# Mutating a two-helix minibinder against a DUF1844 protein

The starting design was a 63-residue minibinder that laid two helices across a largely helical target, a DUF1844 domain-containing protein. Nothing was measured at the bench; all structures and effects on binding were computed.

Target sequence: MADPRFIGLVHSLLSSAEAALGEEHSPMARHLSRDGLLARRTGERSLGLLLMLQDKTRGNLDDTEQSALHHAISTLQARLSAPGTPPERPDAPS

Starting binder: MSPREIRSFLLRIAREALRNATSDLMEFRRAHAGDREDVRAYEARFRRTARSLTEIIEALLAS

Computed backbone of the complex, before any changes:
């Protein structure tokens, strides 16, 4: 049975990063994050915490918990790879 | 993994997430002068996240 505290934590970590990254349909929200510097740092921090959750809970999650965690990790990995977010390095990915 | 160990781990993650969300909100406020509706709406999403994390922490402490 899925633990609502775990699900809530995963959702909160994803929501925190998405708030900073802005909605995909809101260029204004992207500008408010100051060229993505805050968004990138927040996204990387949230992804790091989600990856720690995945590592420490491996083999101990039900299907619902695993799906929620996988979705959150995949979403942030995709958002952080998008070229619309300014990279820390001068080389932009193609 | 014992239930106490899982609870302690979840608490640690939730507290770090709350600290990060609070820091991000303060930094956002410093970077965005003015009181516009879109800025308030963006800020409210950070505040909602912090409230949700606080509720999760309280639930974990009560268990």

On the binder's first helix, Phe9 and Ile13 covered a hydrophobic patch formed by target Leu9, Leu49, Met52 and Leu53. Further along, Asp24 paired with target Arg41 and Arg45, and Glu27 with target Arg41. The second helix ran past target Ala19, Ser12 and Arg5. Throughout, residues belong to the binder unless marked as the target's.

## 1. A31R

Ala31, on the first helix, had no stable contact with the target. With arginine there, predicted affinity was essentially unchanged, and the start remained the reference. Arg31 formed a salt bridge with target Asp35, perhaps too exposed to water to add much.

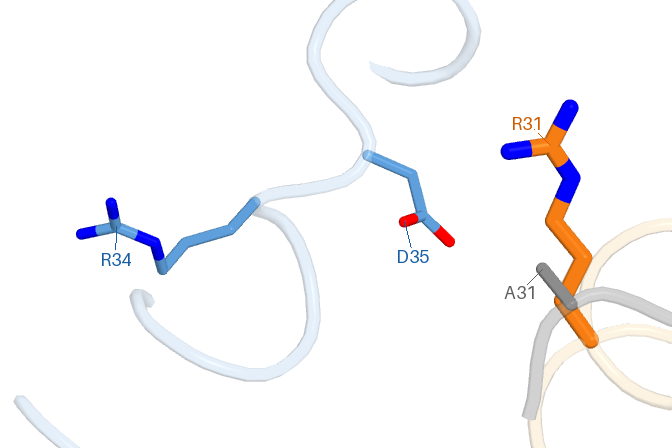
A31R near target Arg34 and Asp35, with the old side chain gray, the new one orange and target residues blue. The close-ups each come from a single predicted structure, whose polar contacts are dashed; the discussion ignores those that don't recur across predictions.

## 2. A21P and L60Y

Ala21 grazed target Ser16, while Leu60 rested against target Arg5. This candidate was expected to be a far weaker binder and could not be placed reliably. Proline may have disrupted the first helix, though its effect was not separated from the tyrosine's.

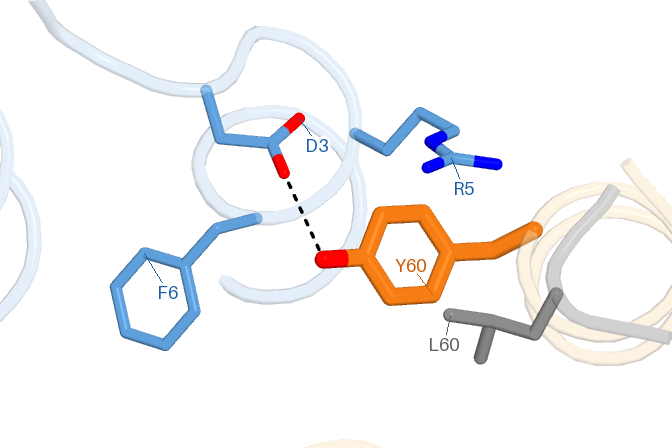
L60Y beside target Asp3, Arg5 and Phe6.

## 3. A14W

Ala14, on the first helix, lay just within reach of target Leu9. The calculation strongly disfavored tryptophan and gave no dependable binding mode. Most likely there was too little room for so large a ring.

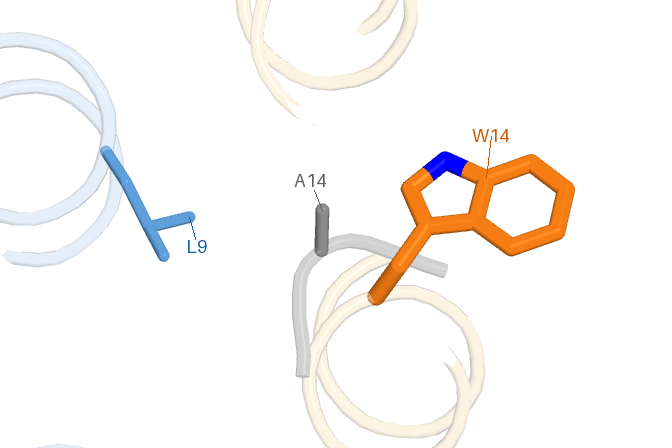
A14W beside target Leu9.

## 4. E16D, F28Y and D38E

Glu16, Phe28 and Asp38 lay against target Leu49, Leu32 and Met28, respectively. The modelled interaction got weaker. Tyr28 moved to target Leu38, neither Asp16 nor Glu38 kept a partner, and Tyr42 lost its hydrogen bond to the backbone of target Ala19. Any of these losses could have contributed.

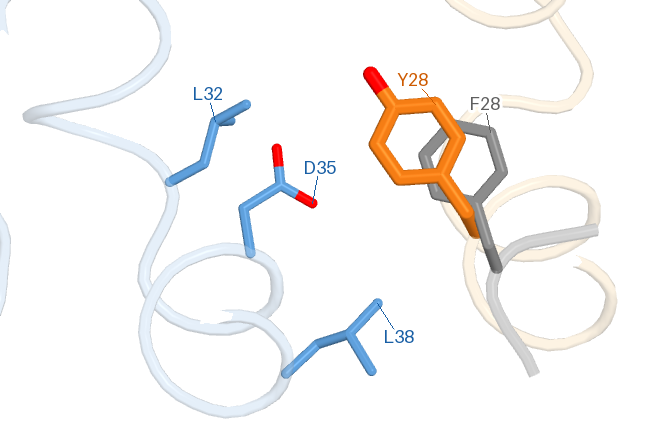
F28Y among target Leu32, Asp35 and Leu38.

## 5. I6F and A31R

Ile6 and Ala31 sat at opposite ends of the first helix, neither engaging the target consistently. Predicted affinity increased, and this candidate became the reference. Phe6 met the target's Phe6 and Thr57, while Arg31 again paired with target Asp35. Since A31R alone had done little, I6F probably mattered, whether by adding the ring or removing the isoleucine.

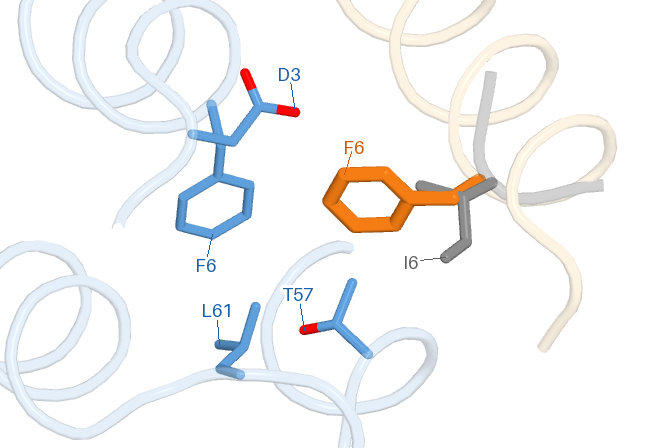
I6F near target Asp3, Phe6, Thr57 and Leu61.

## 6. F6N, L10P and D24N

Phe6 touched target Phe6 and Thr57, Leu10 touched target Phe6 and Leu9, and Asp24 bridged target Arg41 and Arg45. The combination was disfavored by the calculation. Asn6 disengaged, Pro10 only brushed target Leu9, and neutral Asn24 kept a hydrogen bond to target Thr42 but neither salt bridge. Lost packing, lost charge and helix strain were all plausible causes.

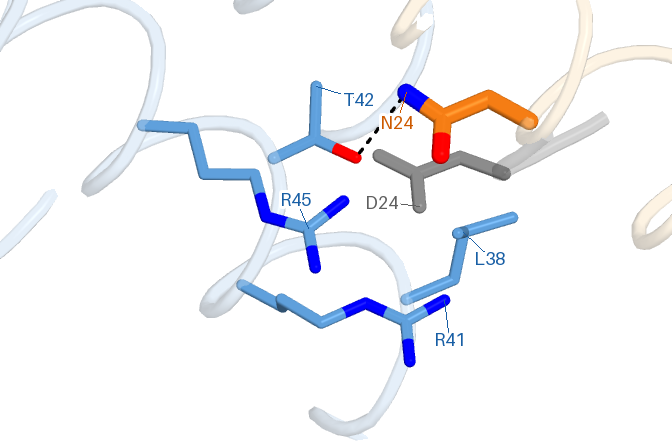
D24N among target Leu38, Arg41, Thr42 and Arg45.

## 7. M1H, I56Q and S63E

Met1 contacted target Lys56 and Asn60, Ile56 covered target Gly8 and Leu9, and Ser63 hydrogen-bonded to target Arg5. Predicted affinity decreased. Gln56 gained hydrogen bonds to the target's Ser12 and Leu9 backbone, and Glu63 paired with target Arg5, but His1 and Ala59 came away. The new polar contacts may not have repaid the lost nonpolar ones.

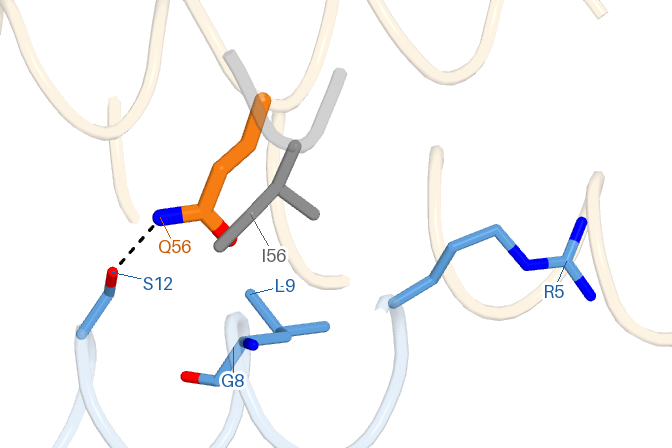
I56Q near target Arg5, Gly8, Leu9 and Ser12.

## 8. A14F and E16Y

Ala14 skimmed target Leu9, and Glu16 leaned on target Leu49. The modelled interaction got much weaker, leaving no trustworthy arrangement to inspect. As with tryptophan, crowding at position 14 was the natural suspect, although Tyr16 could have contributed.

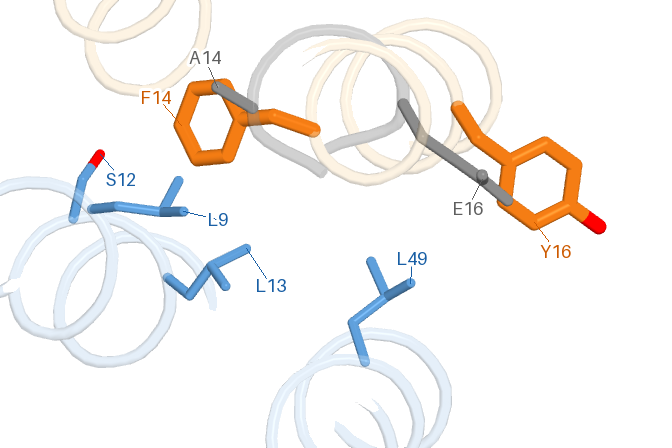
A14F and E16Y with target Leu9, Ser12, Leu13 and Leu49.

## 9. I13Y

Ile13 nestled among target Leu9, Leu49 and Leu53. The tyrosine candidate was expected to be a weaker binder. Its ring reached target Leu49, Met52 and Leu53, but target Leu9 lost contact with binder positions 10, 13 and 56. The larger side chain probably pushed this hydrophobic cluster apart.

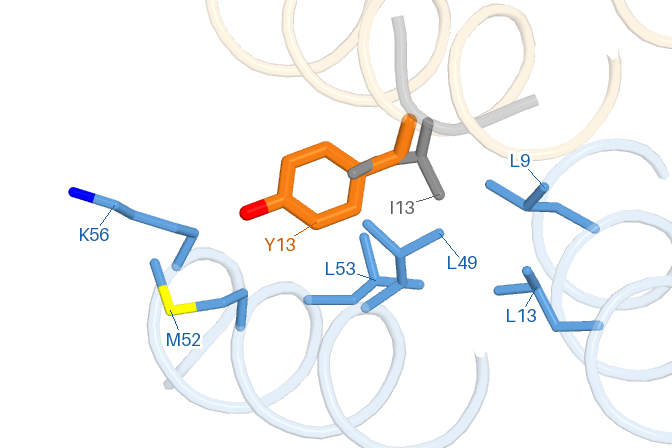
I13Y among target Leu9, Leu49, Met52 and Leu53.

## 10. F6G

Phe6 lay against target Phe6 and Thr57. Glycine was favored by the calculation, giving a new reference. Gly6 itself made no lasting contact. Far away, Asp35 and Val39 picked up target His31, while Asn20 and Asp24 released target Arg45. The binder may have resettled without the ring, but the contacts did not clearly explain the gain.

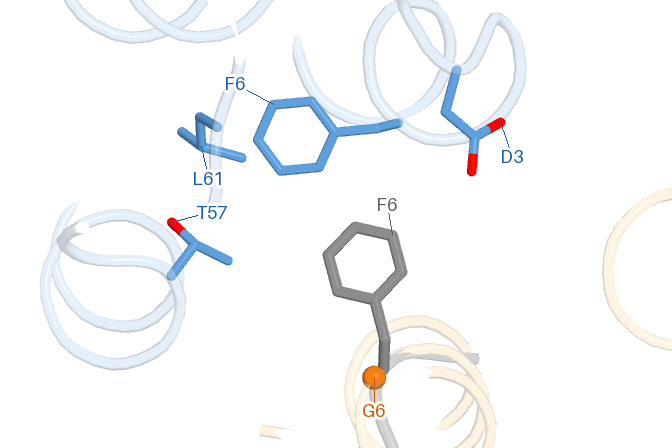
F6G near target Asp3, Phe6, Thr57 and Leu61.

## 11. F9I

Phe9 spanned target Met52, Leu53 and Lys56. Isoleucine left the modelled interaction about as strong as before, so the reference stood. Ile9 retained only target Lys56, and Met1 shifted onto target Asn60. The ring at position 9 was apparently dispensable.

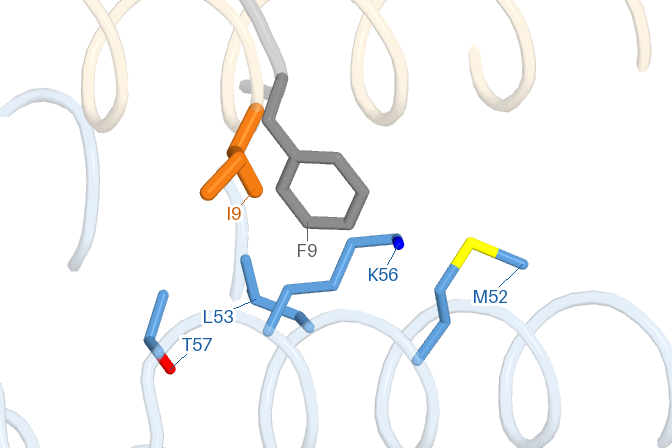
F9I beside target Met52, Leu53, Lys56 and Thr57.

## 12. G6F, F9I and D38A

Gly6 had no regular partner, Phe9 covered target Met52, Leu53 and Lys56, and Asp38 scarcely reached target Met28. Predicted affinity increased, and all three mutations entered the reference.

Phe6 now fitted among target Asp3, Phe6, Thr57 and Leu61. Ile9 touched target Lys56, Ala38 grazed target Leu32, and Asp24 regained its salt bridge to target Arg45. Positions 6 and 9 lie about a helical turn apart, so the smaller Ile9 may have let Phe6 seat more fully, though D38A could also have helped.

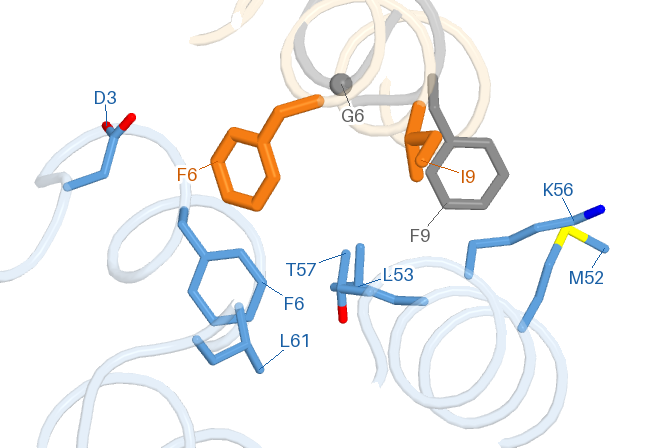
F9I and G6F with target Phe6, Met52, Leu53, Lys56, Thr57 and Leu61.

## 13. F6M and R31N

Phe6 occupied the site around target Phe6 and Thr57, and Arg31 paired with target Asp35. The calculation had no real preference, and the reference was kept. Met6 touched only target Thr57, while Asn31 contacted target Arg34 and Thr49 met target Ser16. These gains may have offset the losses.

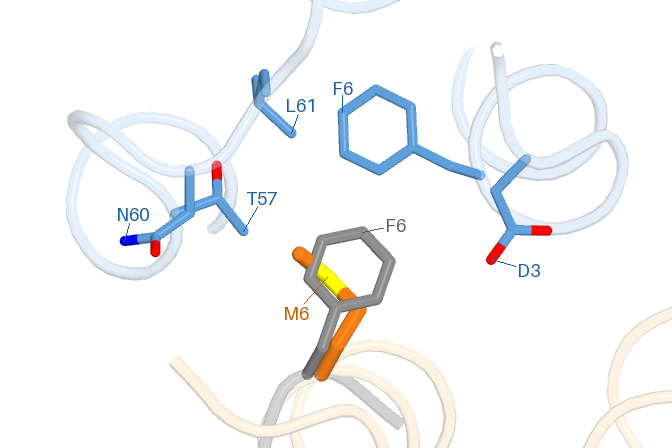
F6M near target Phe6, Thr57, Asn60 and Leu61.

## 14. M1L, I13N and E16P

Met1 held target Asn60, Ile13 sat in the target's leucine-rich patch, and Glu16 touched target Leu49. Predicted affinity decreased sharply, and no reliable complex emerged. A polar amide facing leucines and a proline in mid-helix were both likely liabilities, though neither was tested alone.

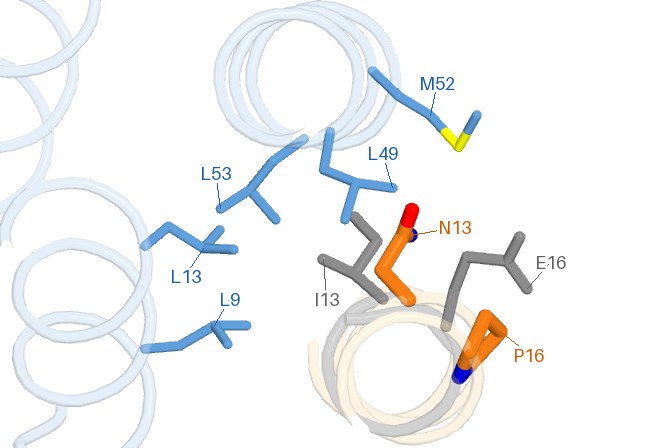
I13N and E16P, laid onto the earlier design's pose, near target Leu9, Leu49, Met52 and Leu53.

## 15. I56L and A59Y

Late in the second helix, Ile56 covered target Gly8 and Leu9, and Ala59 touched target Arg5. This candidate was expected to bind about equally well and was not retained. Both new side chains lay against target Arg5, and Leu56 kept target Leu9, presumably preserving the useful hydrophobic contact.

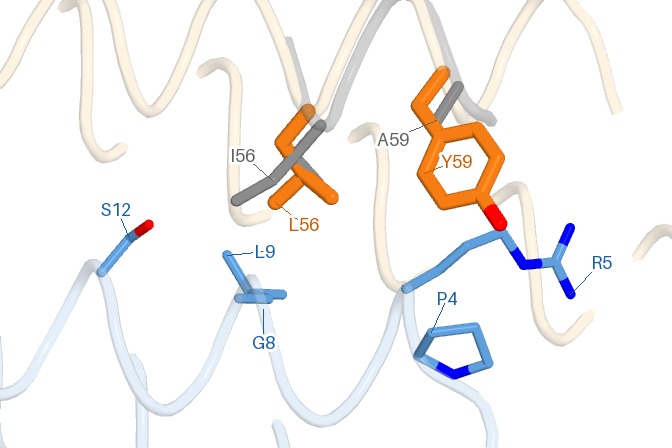
I56L and A59Y near target Arg5, Gly8 and Leu9.

## 16. A17I, H32R and I56Y

Ala17 brushed target Leu13 and Leu49, His32 hydrogen-bonded to target Asp35, and Ile56 rested on target Gly8 and Leu9. Together, the mutations weakened the modelled interaction. Ile17 met target Leu13, Arg32 paired with target Asp35 but approached the like charge of target Arg34, and Tyr56 hydrogen-bonded to the backbone of target Arg5. Meanwhile, Ile13 lost target Leu53 and Ser52 lost target Ser12, suggesting that the added bulk disturbed the fit.

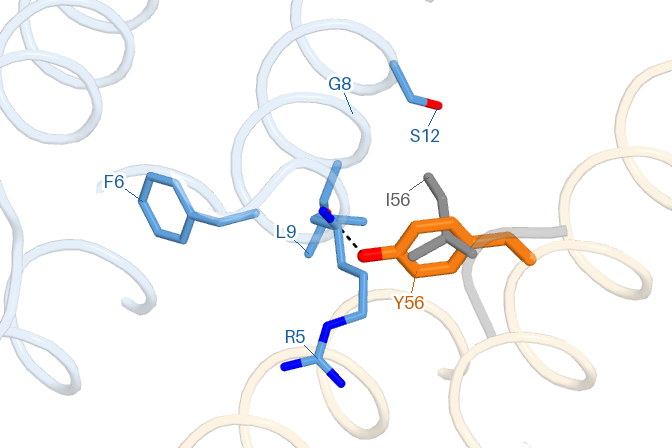
I56Y near target Arg5, Gly8, Leu9 and Ser12.

## What this target wants from a binder

Candidate 12 was the best overall. Carrying I6F, F9I, A31R and D38A, it was expected to be a far stronger binder than the start.

Final binder: MSPREFRSILLRIAREALRNATSDLMEFRRRHAGDREAVRAYEARFRRTARSLTEIIEALLAS

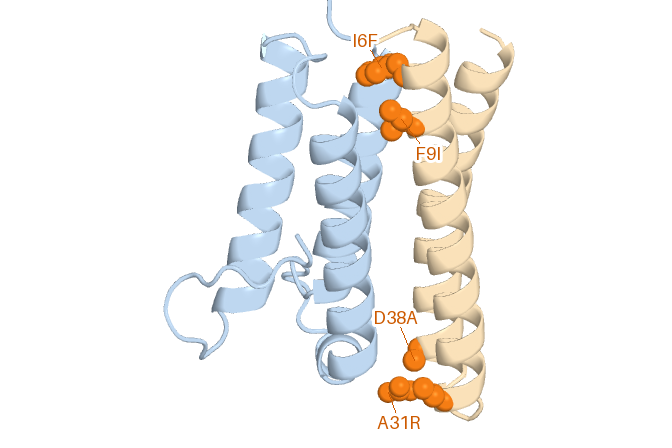
The final complex, with the target pale blue, the binder pale orange and side chains that differ from the start as orange spheres.

The predictions favored an aliphatic core, with Leu10, Ile13 and isoleucine or leucine at 56 gathered around target Leu9. Beside it, the best design combined Phe6 with Ile9. That preference depended on context, since glycine outranked phenylalanine at 6 when Phe9 was present.

Around the core, the favored design set acidic Asp24 and Glu27 against target Arg45 and Arg41, and hydrogen-bonded Ser52 to target Ser12, although none was probed alone. The salt bridge from Arg31 appeared optional.

The predictions went against tyrosine at 13 and large aromatics at 14. They also disfavored every combination that put proline within the first helix, asparagine at 13, or glutamine or tyrosine at 56.